# A nanobody against a CheY-like chemotaxis protein

The starting design is a 113-residue nanobody (VHH) modelled against an acidic, mostly helical face of a CheY-like chemotaxis protein from the Rhizobium/Agrobacterium group. All structures and binding effects here are inferred by computation, and none has been measured.

Target sequence: MQQNTHEKPIVVLIVEDDALIRMDVADYISRPDITTLEAANADEALQILSERSDVDVIFTDVNMPGSMDGLQLAERVRELQSEIGIIIASGMVRVARSTLPSNAVFYEKPYDLEEVSASIRKLAHAA

Starting nanobody: DVQLVESGGGLVQPGGSLRLSCAASESIIGLGAMAWYRQGPGEQRELVAVITLLGKLRYADSVKGRFTISRDNAKNMVYLLMSNLRPEDTAVYYCNRSEYGPWGQGTQVTVSS

Backbone model:
Amino acid sequence: MQQNTHEKPIVVLIVEDDALIRMDVADYISRPDITTLEAANADEALQILSERSDVDVIFTDVNMPGSMDGLQLAERVRELQSEIGIIIASGMVRVARSTLPSNAVFYEKPYDLEEVSASIRKLAHAA
Amino acid sequence: DVQLVESGGGLVQPGGSLRLSCAASESIIGLGAMAWYRQGPGEQRELVAVITLLGKLRYADSVKGRFTISRDNAKNMVYLLMSNLRPEDTAVYYCNRSEYGPWGQGTQVTVSS
């Protein structure tokens, strides 16, 4: 009888220590089909992941202060939840490419947020 | 690198208004979100207002309803319209694209009777 015509939104966790950058990415990526969550560091990101089972994609900056950087976070996430899509953004192309977890998508800063949005959809559907 | 130059500060009476300007040496579309900060005498620098690339706004509670941030991408300008100014709004105001700096000279706003 009732017809549900709306698909469940893709859930993206954005990990970025700079508050302005984090807000800008979250605002830009947010769509009717994409819901964003925010974390200022790896510890907050892992806390969110421990509390939610519906995160489809993690988008993380490489250079972050705290207990681990974005590459270490991406490796940890891959170990814990192999199905989560991983997007890594860096201002240092050489370092990021050689150490990326398998099947992670990499963007050099400055990146095209429309391309990032398309990658998010691709990674969420491939899961 | 990008240079951000603040202007428009001055001496104003309580209840008055000022419009601060931030001129960027490069396209502010490429800079993304922009913000105004302020630092009062003996105080820590605090975030006042944010405008994202797509125009989402955020304000500190202490200025909400009195200040308006805006951007003019064509002119590479960011503005802060300050209304109903109070003595506690006295500070050096800074425009930036990152809370980690680098910081320019800022523009002094003094609210005094």

Residues are numbered sequentially along each chain, with no antibody numbering scheme. In CDR1, Ala33 and Ala35 touch target Leu20, and the Ala33 backbone hydrogen-bonds to target Asp24. CDR2 lies across target Leu20, Met23, Asp24, Asp27 and Tyr28, while CDR3 meets target Asp18 in the adjoining loop.

All mutations are in the nanobody. Each mutant is compared with the baseline, the best design up to that point.

## Around target Leu20, Asp27 and Tyr28

L54F is predicted to diminish binding. Leu54 in CDR2 rests against target Asp27 and Tyr28, whereas the Phe mutant cannot be placed with confidence. A rigid ring may fit here less well than a branched aliphatic chain.

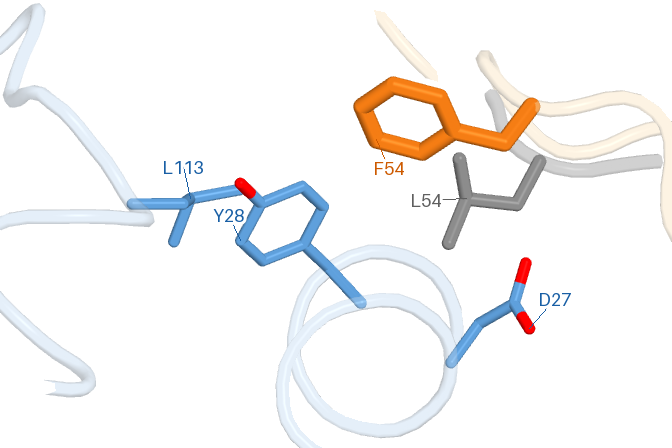
L54F near target Asp27, Tyr28 and Leu113, with the old side chain in gray, the new one in orange and target residues in blue. Throughout, dashed lines are the polar contacts of just the one model drawn; the text counts only contacts that most of the models share.

A35F is expected to hurt badly. The methyl group of Ala35 touches target Leu20, and no reliable binding mode emerges with Phe. There is probably too little room for a ring.

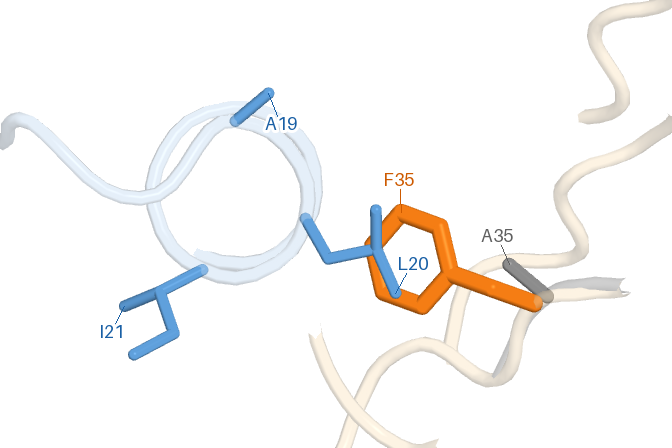
A35F laid onto the earlier design's pose, beside target Ala19, Leu20 and Ile21.

With R97W, predicted binding is essentially unchanged. Arg and Trp at this CDR3 position both only graze target Leu20, so the large ring finds little to cover. Nanobody Val50 also loses contact with Leu20.

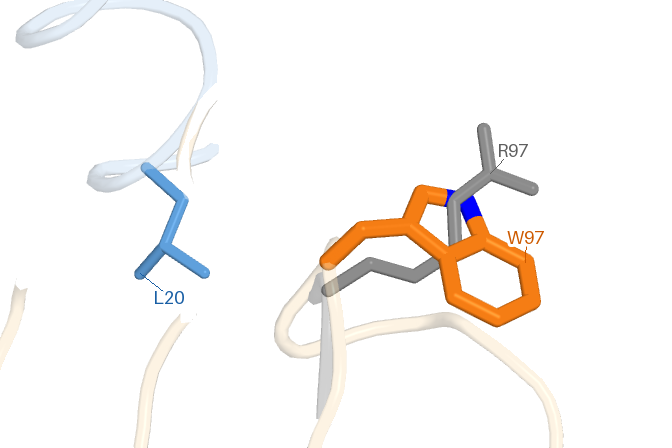
R97W beside target Leu20.

The L54D mutant is predicted to bind much worse. Its placement is uncertain, but Asp would replace the leucine's nonpolar contact with target Tyr28 and put a negative charge near target Asp27, a likely source of repulsion.

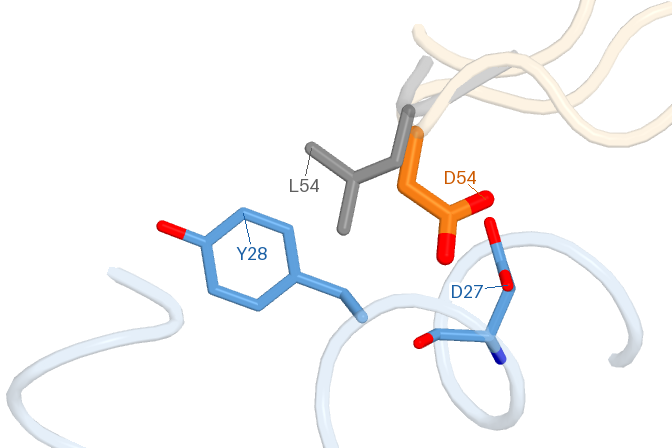
L54D laid onto the earlier design's pose, near target Asp27 and Tyr28.

V50F is expected to hurt. Val50 in CDR2 sits against target Leu20 and Met23, and the Phe version yields no dependable pose. Both residues are hydrophobic, which points to size or shape as the problem.

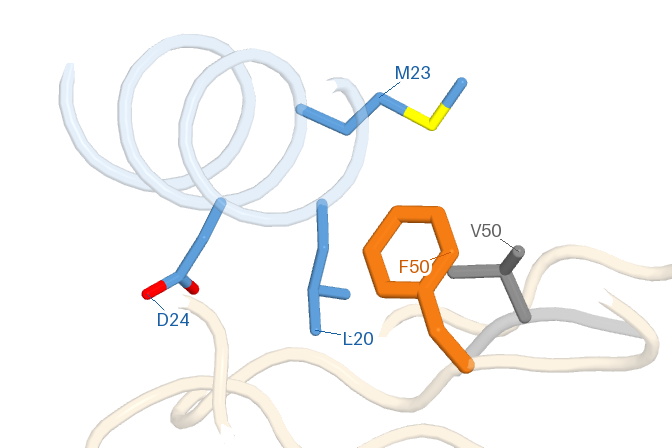
V50F with target Leu20, Met23 and Asp24.

R97Q is predicted to boost binding and becomes the baseline. Gln97 brushes target Asp18 as well as Leu20, while nanobody Thr52 stops packing against target Met23 and Asp24. These contacts do not explain the gain. Nor does charge removal alone, since Trp is also neutral.

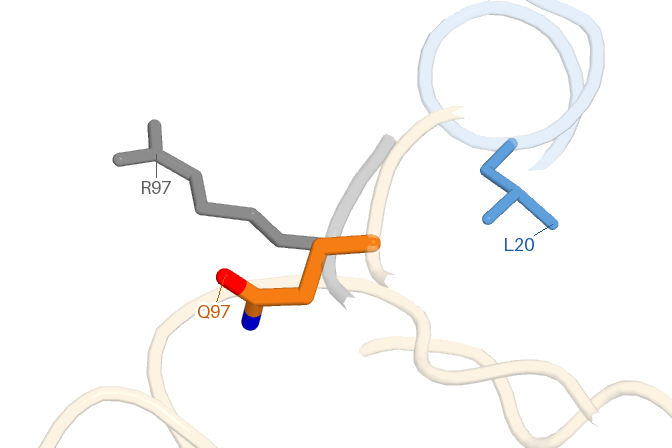
R97Q next to target Leu20.

## Along target Asp24 and Asp27

T52S is predicted to diminish binding sharply. Thr52 both hydrogen-bonds to target Asp27 and leans against it, and the Ser mutant has no trustworthy placement. Ser keeps the hydroxyl, so the threonine methyl may be needed to fill space or orient that group.

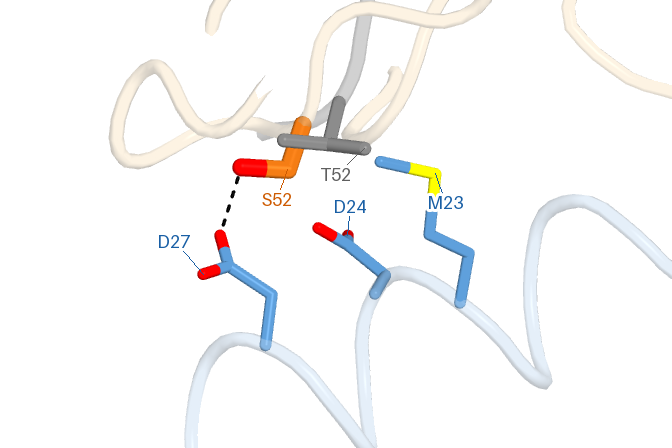
T52S with target Met23, Asp24 and Asp27.

A33G is expected to help, and it joins R97Q in the baseline. Gly33 gives up contact with target Leu20 but keeps the backbone hydrogen bond to target Asp24. Nanobody Thr52 and Leu53 gain packing against target Asp24 and Tyr28 respectively, although nanobody Glu99 draws near the like-charged target Asp18. Removing the methyl may let the binder settle closer to the helix.

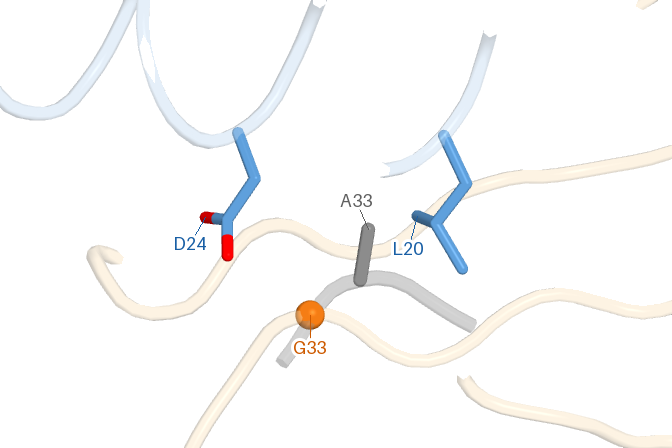
A33G beside target Leu20 and Asp24.

The L53R mutant is predicted to bind better and is carried forward. Like Leu, Arg53 bonds to target Asp24 through its backbone and lies against target Tyr28. It adds packing and a salt bridge with Asp24, plausibly because its long chain can cover the ring while delivering a positive charge to the carboxylate.

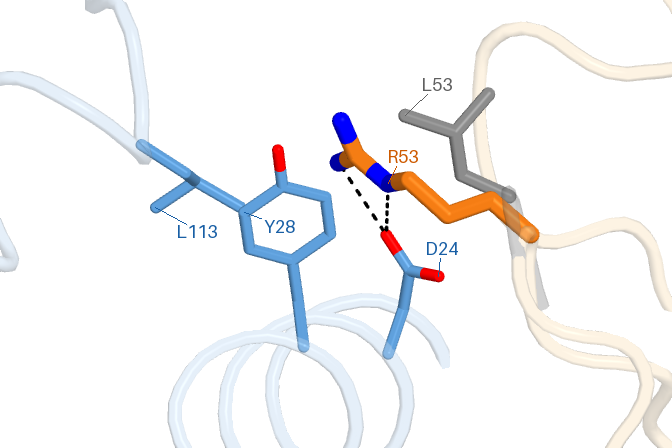
L53R with target Asp24, Tyr28 and Leu113.

G33S is expected to hurt considerably. Ser33 touches target Leu20 and Asp24, and a side-chain hydrogen bond to Asp24 replaces the backbone one. Nanobody Thr52 loses its contact with Asp24. In CDR3, Glu99 moves away from target Asp17 and bonds to the target Ala19 backbone, and Tyr100 meets target Asp18. The extra contacts apparently cannot compensate for disturbing the close fit that glycine allows.

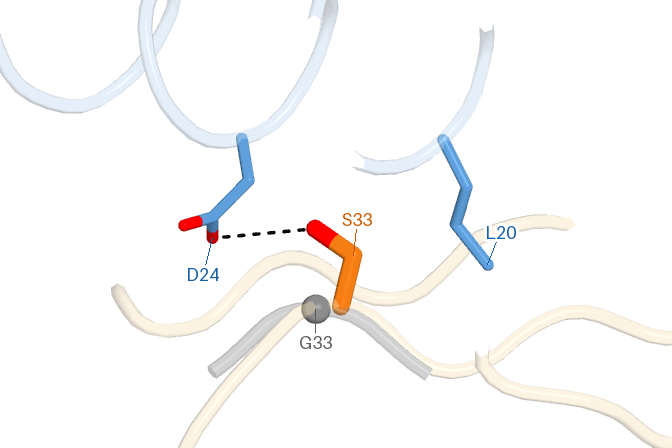
G33S beside target Leu20 and Asp24.

## Target Asp24 and the Asp17–Asp18 loop

G32A is expected neither to help nor to hurt. Gly and Ala both make only glancing contact with target Asp24, so the added methyl has little to engage.

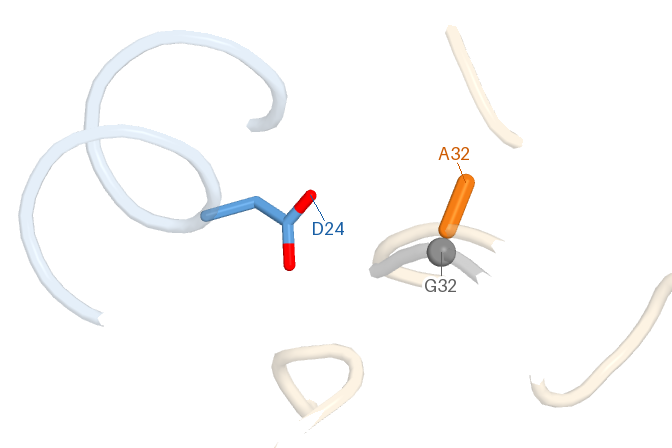
G32A near target Asp24.

For S98T, predicted binding stays about level. Either hydroxyl hydrogen-bonds to target Asp18, and the extra methyl appears to be tolerated without contributing.

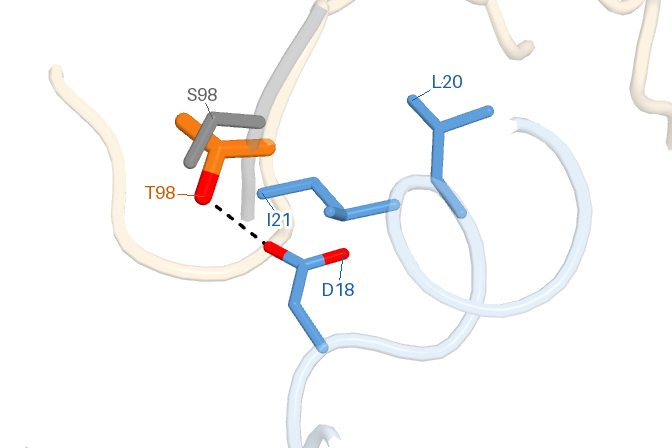
S98T with target Asp18, Leu20 and Ile21.

The G32I mutant is predicted to bind about as well as the baseline. Even Ile only skims target Asp24, suggesting that side chains here point away from the interface.

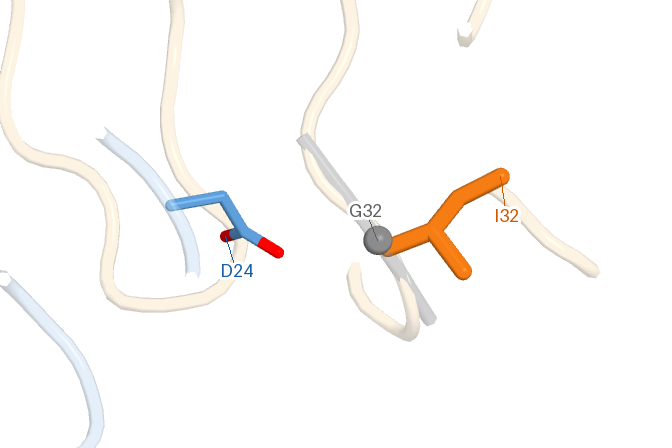
G32I near target Asp24.

R53F is predicted to diminish binding greatly. Phe53 retains the backbone bond to target Asp24 and the contact with target Tyr28, but loses the salt bridge and packing with Asp24. Together with the Leu comparison, this suggests that nonpolar contact with Tyr28 meets only part of this site's needs.

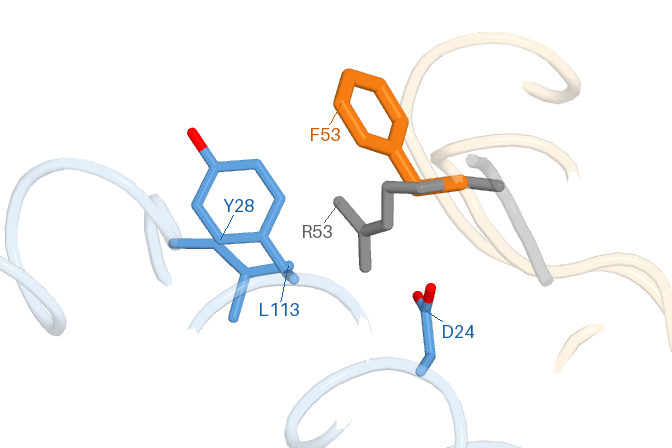
R53F with target Asp24, Tyr28 and Leu113.

Y100F leaves predicted binding much as it is. In the baseline, Tyr100 rests on target Asp17 and hydrogen-bonds to it. Phe loses that bond but touches both Asp17 and Asp18, and nanobody Glu99 is no longer close to Asp17. The hydroxyl seems dispensable.

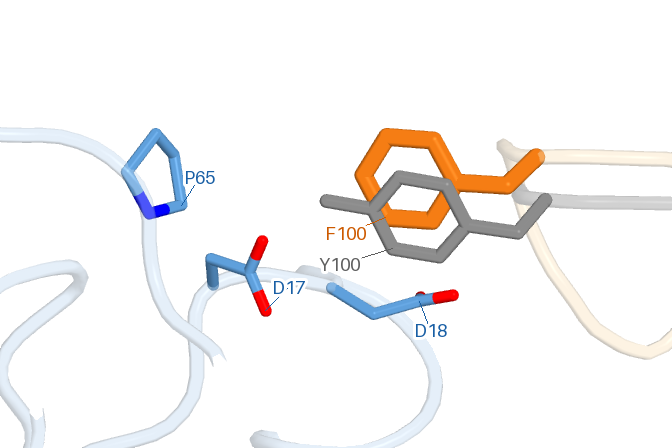
Y100F near target Asp17, Asp18 and Pro65.

Y100Q is expected to make little difference. Gln100 loses the bond and packing with target Asp17 and only just reaches target Asp18, while nanobody Glu99 again moves away from Asp17. Either the ring contributes little or reduced repulsion offsets its loss.

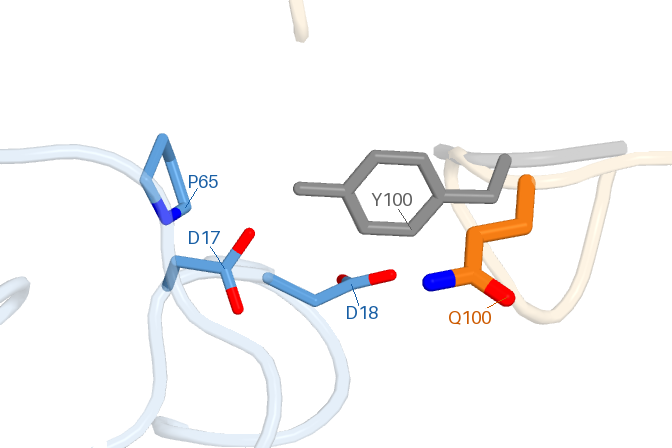
Y100Q near target Asp17, Asp18 and Pro65.

## From target Met23 to Asp17

R58I is predicted to boost binding and enters the baseline. Both Arg and Ile contact target Met23, and the mutant also brings nanobody Tyr100 against target Asp18. A compact hydrophobic side chain is probably a better partner for methionine than a flexible, charged one.

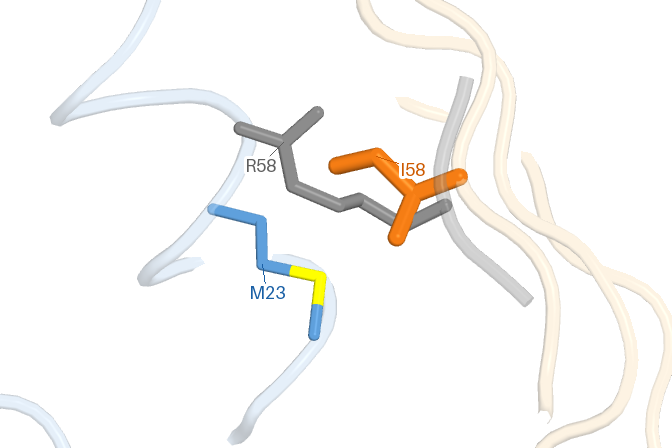
R58I beside target Met23.

The G33Y mutant is predicted to bind far worse. Tyr33 presses on target Leu20, Ile21 and Asp24, the backbone bond to Asp24 disappears, and the nanobody shifts. Its Leu47, Leu54 and Lys56 pick up target Leu20, Asp27 and Met23 respectively. However, Ala35 leaves Leu20, and Thr52 loses its Asp24 contact and its hydrogen bond to Asp27. The ring seems to wedge the binder out of position.

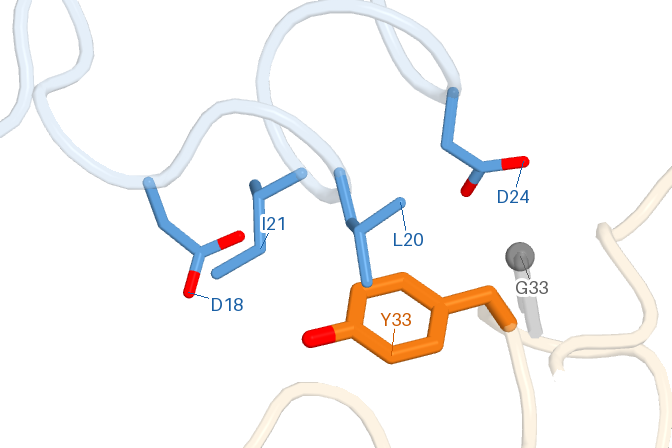
G33Y with target Asp18, Leu20, Ile21 and Asp24.

E99Q has no appreciable effect on predicted binding. Gln99 removes the like-charge pairing with target Asp17 and Asp18, keeps the backbone bond and packing with Asp18, and adds a hydrogen bond to the Asp17 backbone. Nanobody Tyr100 loses contact with Asp18. It is unclear why the better charge match brings no gain, and Glu99 stays.

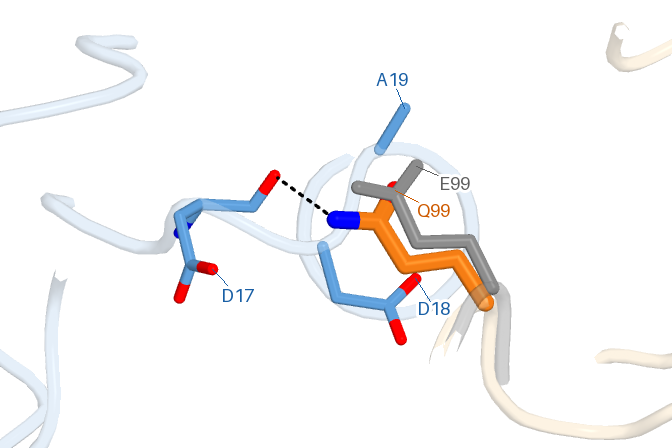
E99Q with target Asp17, Asp18 and Ala19.

## The whole interface

The best design is A33G+L53R+R58I+R97Q. It is predicted to bind far better than the starting nanobody, and its interface is modelled with confidence.

Final nanobody: DVQLVESGGGLVQPGGSLRLSCAASESIIGLGGMAWYRQGPGEQRELVAVITRLGKLIYADSVKGRFTISRDNAKNMVYLLMSNLRPEDTAVYYCNQSEYGPWGQGTQVTVSS

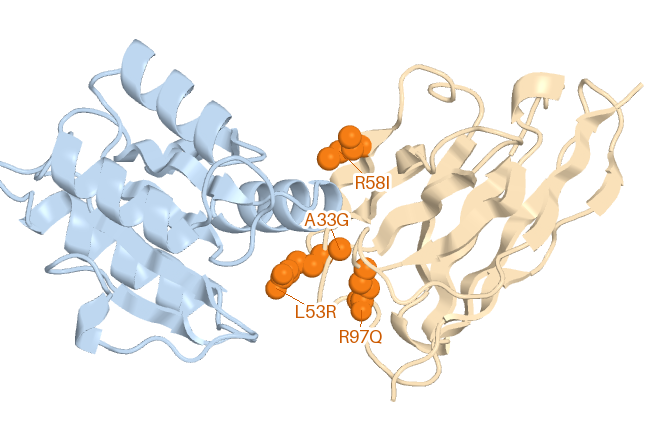
The final complex, with the target in pale blue, the nanobody in pale orange and side chains that differ from the start as orange spheres.

The predictions favor a close fit along the target helix, centred on Asp24. That residue is best served by the backbone of nanobody Gly33 and by Arg53, which supplies a salt bridge and also covers target Tyr28. Target Asp27 favors Thr52 over Ser as its hydrogen-bond partner, and Leu54 suits the neighbouring contact with Tyr28.

The target's nonpolar patch favors modest aliphatic side chains, with nanobody Ala35 and Val50 on Leu20 and Ile58 on Met23. Nearby, Gln is preferred at nanobody position 97, for reasons that remain unclear.

The target's Asp17–Asp18 loop is more permissive. It accepts Ser or Thr at nanobody position 98, Glu or Gln at 99, and Tyr, Phe or Gln at 100. Nanobody position 32 is similarly tolerant.

The predictions argue against adding a side chain at nanobody position 33, placing aromatic rings at 35, 50, 53 or 54, or putting a negative charge at 54, next to target Asp27.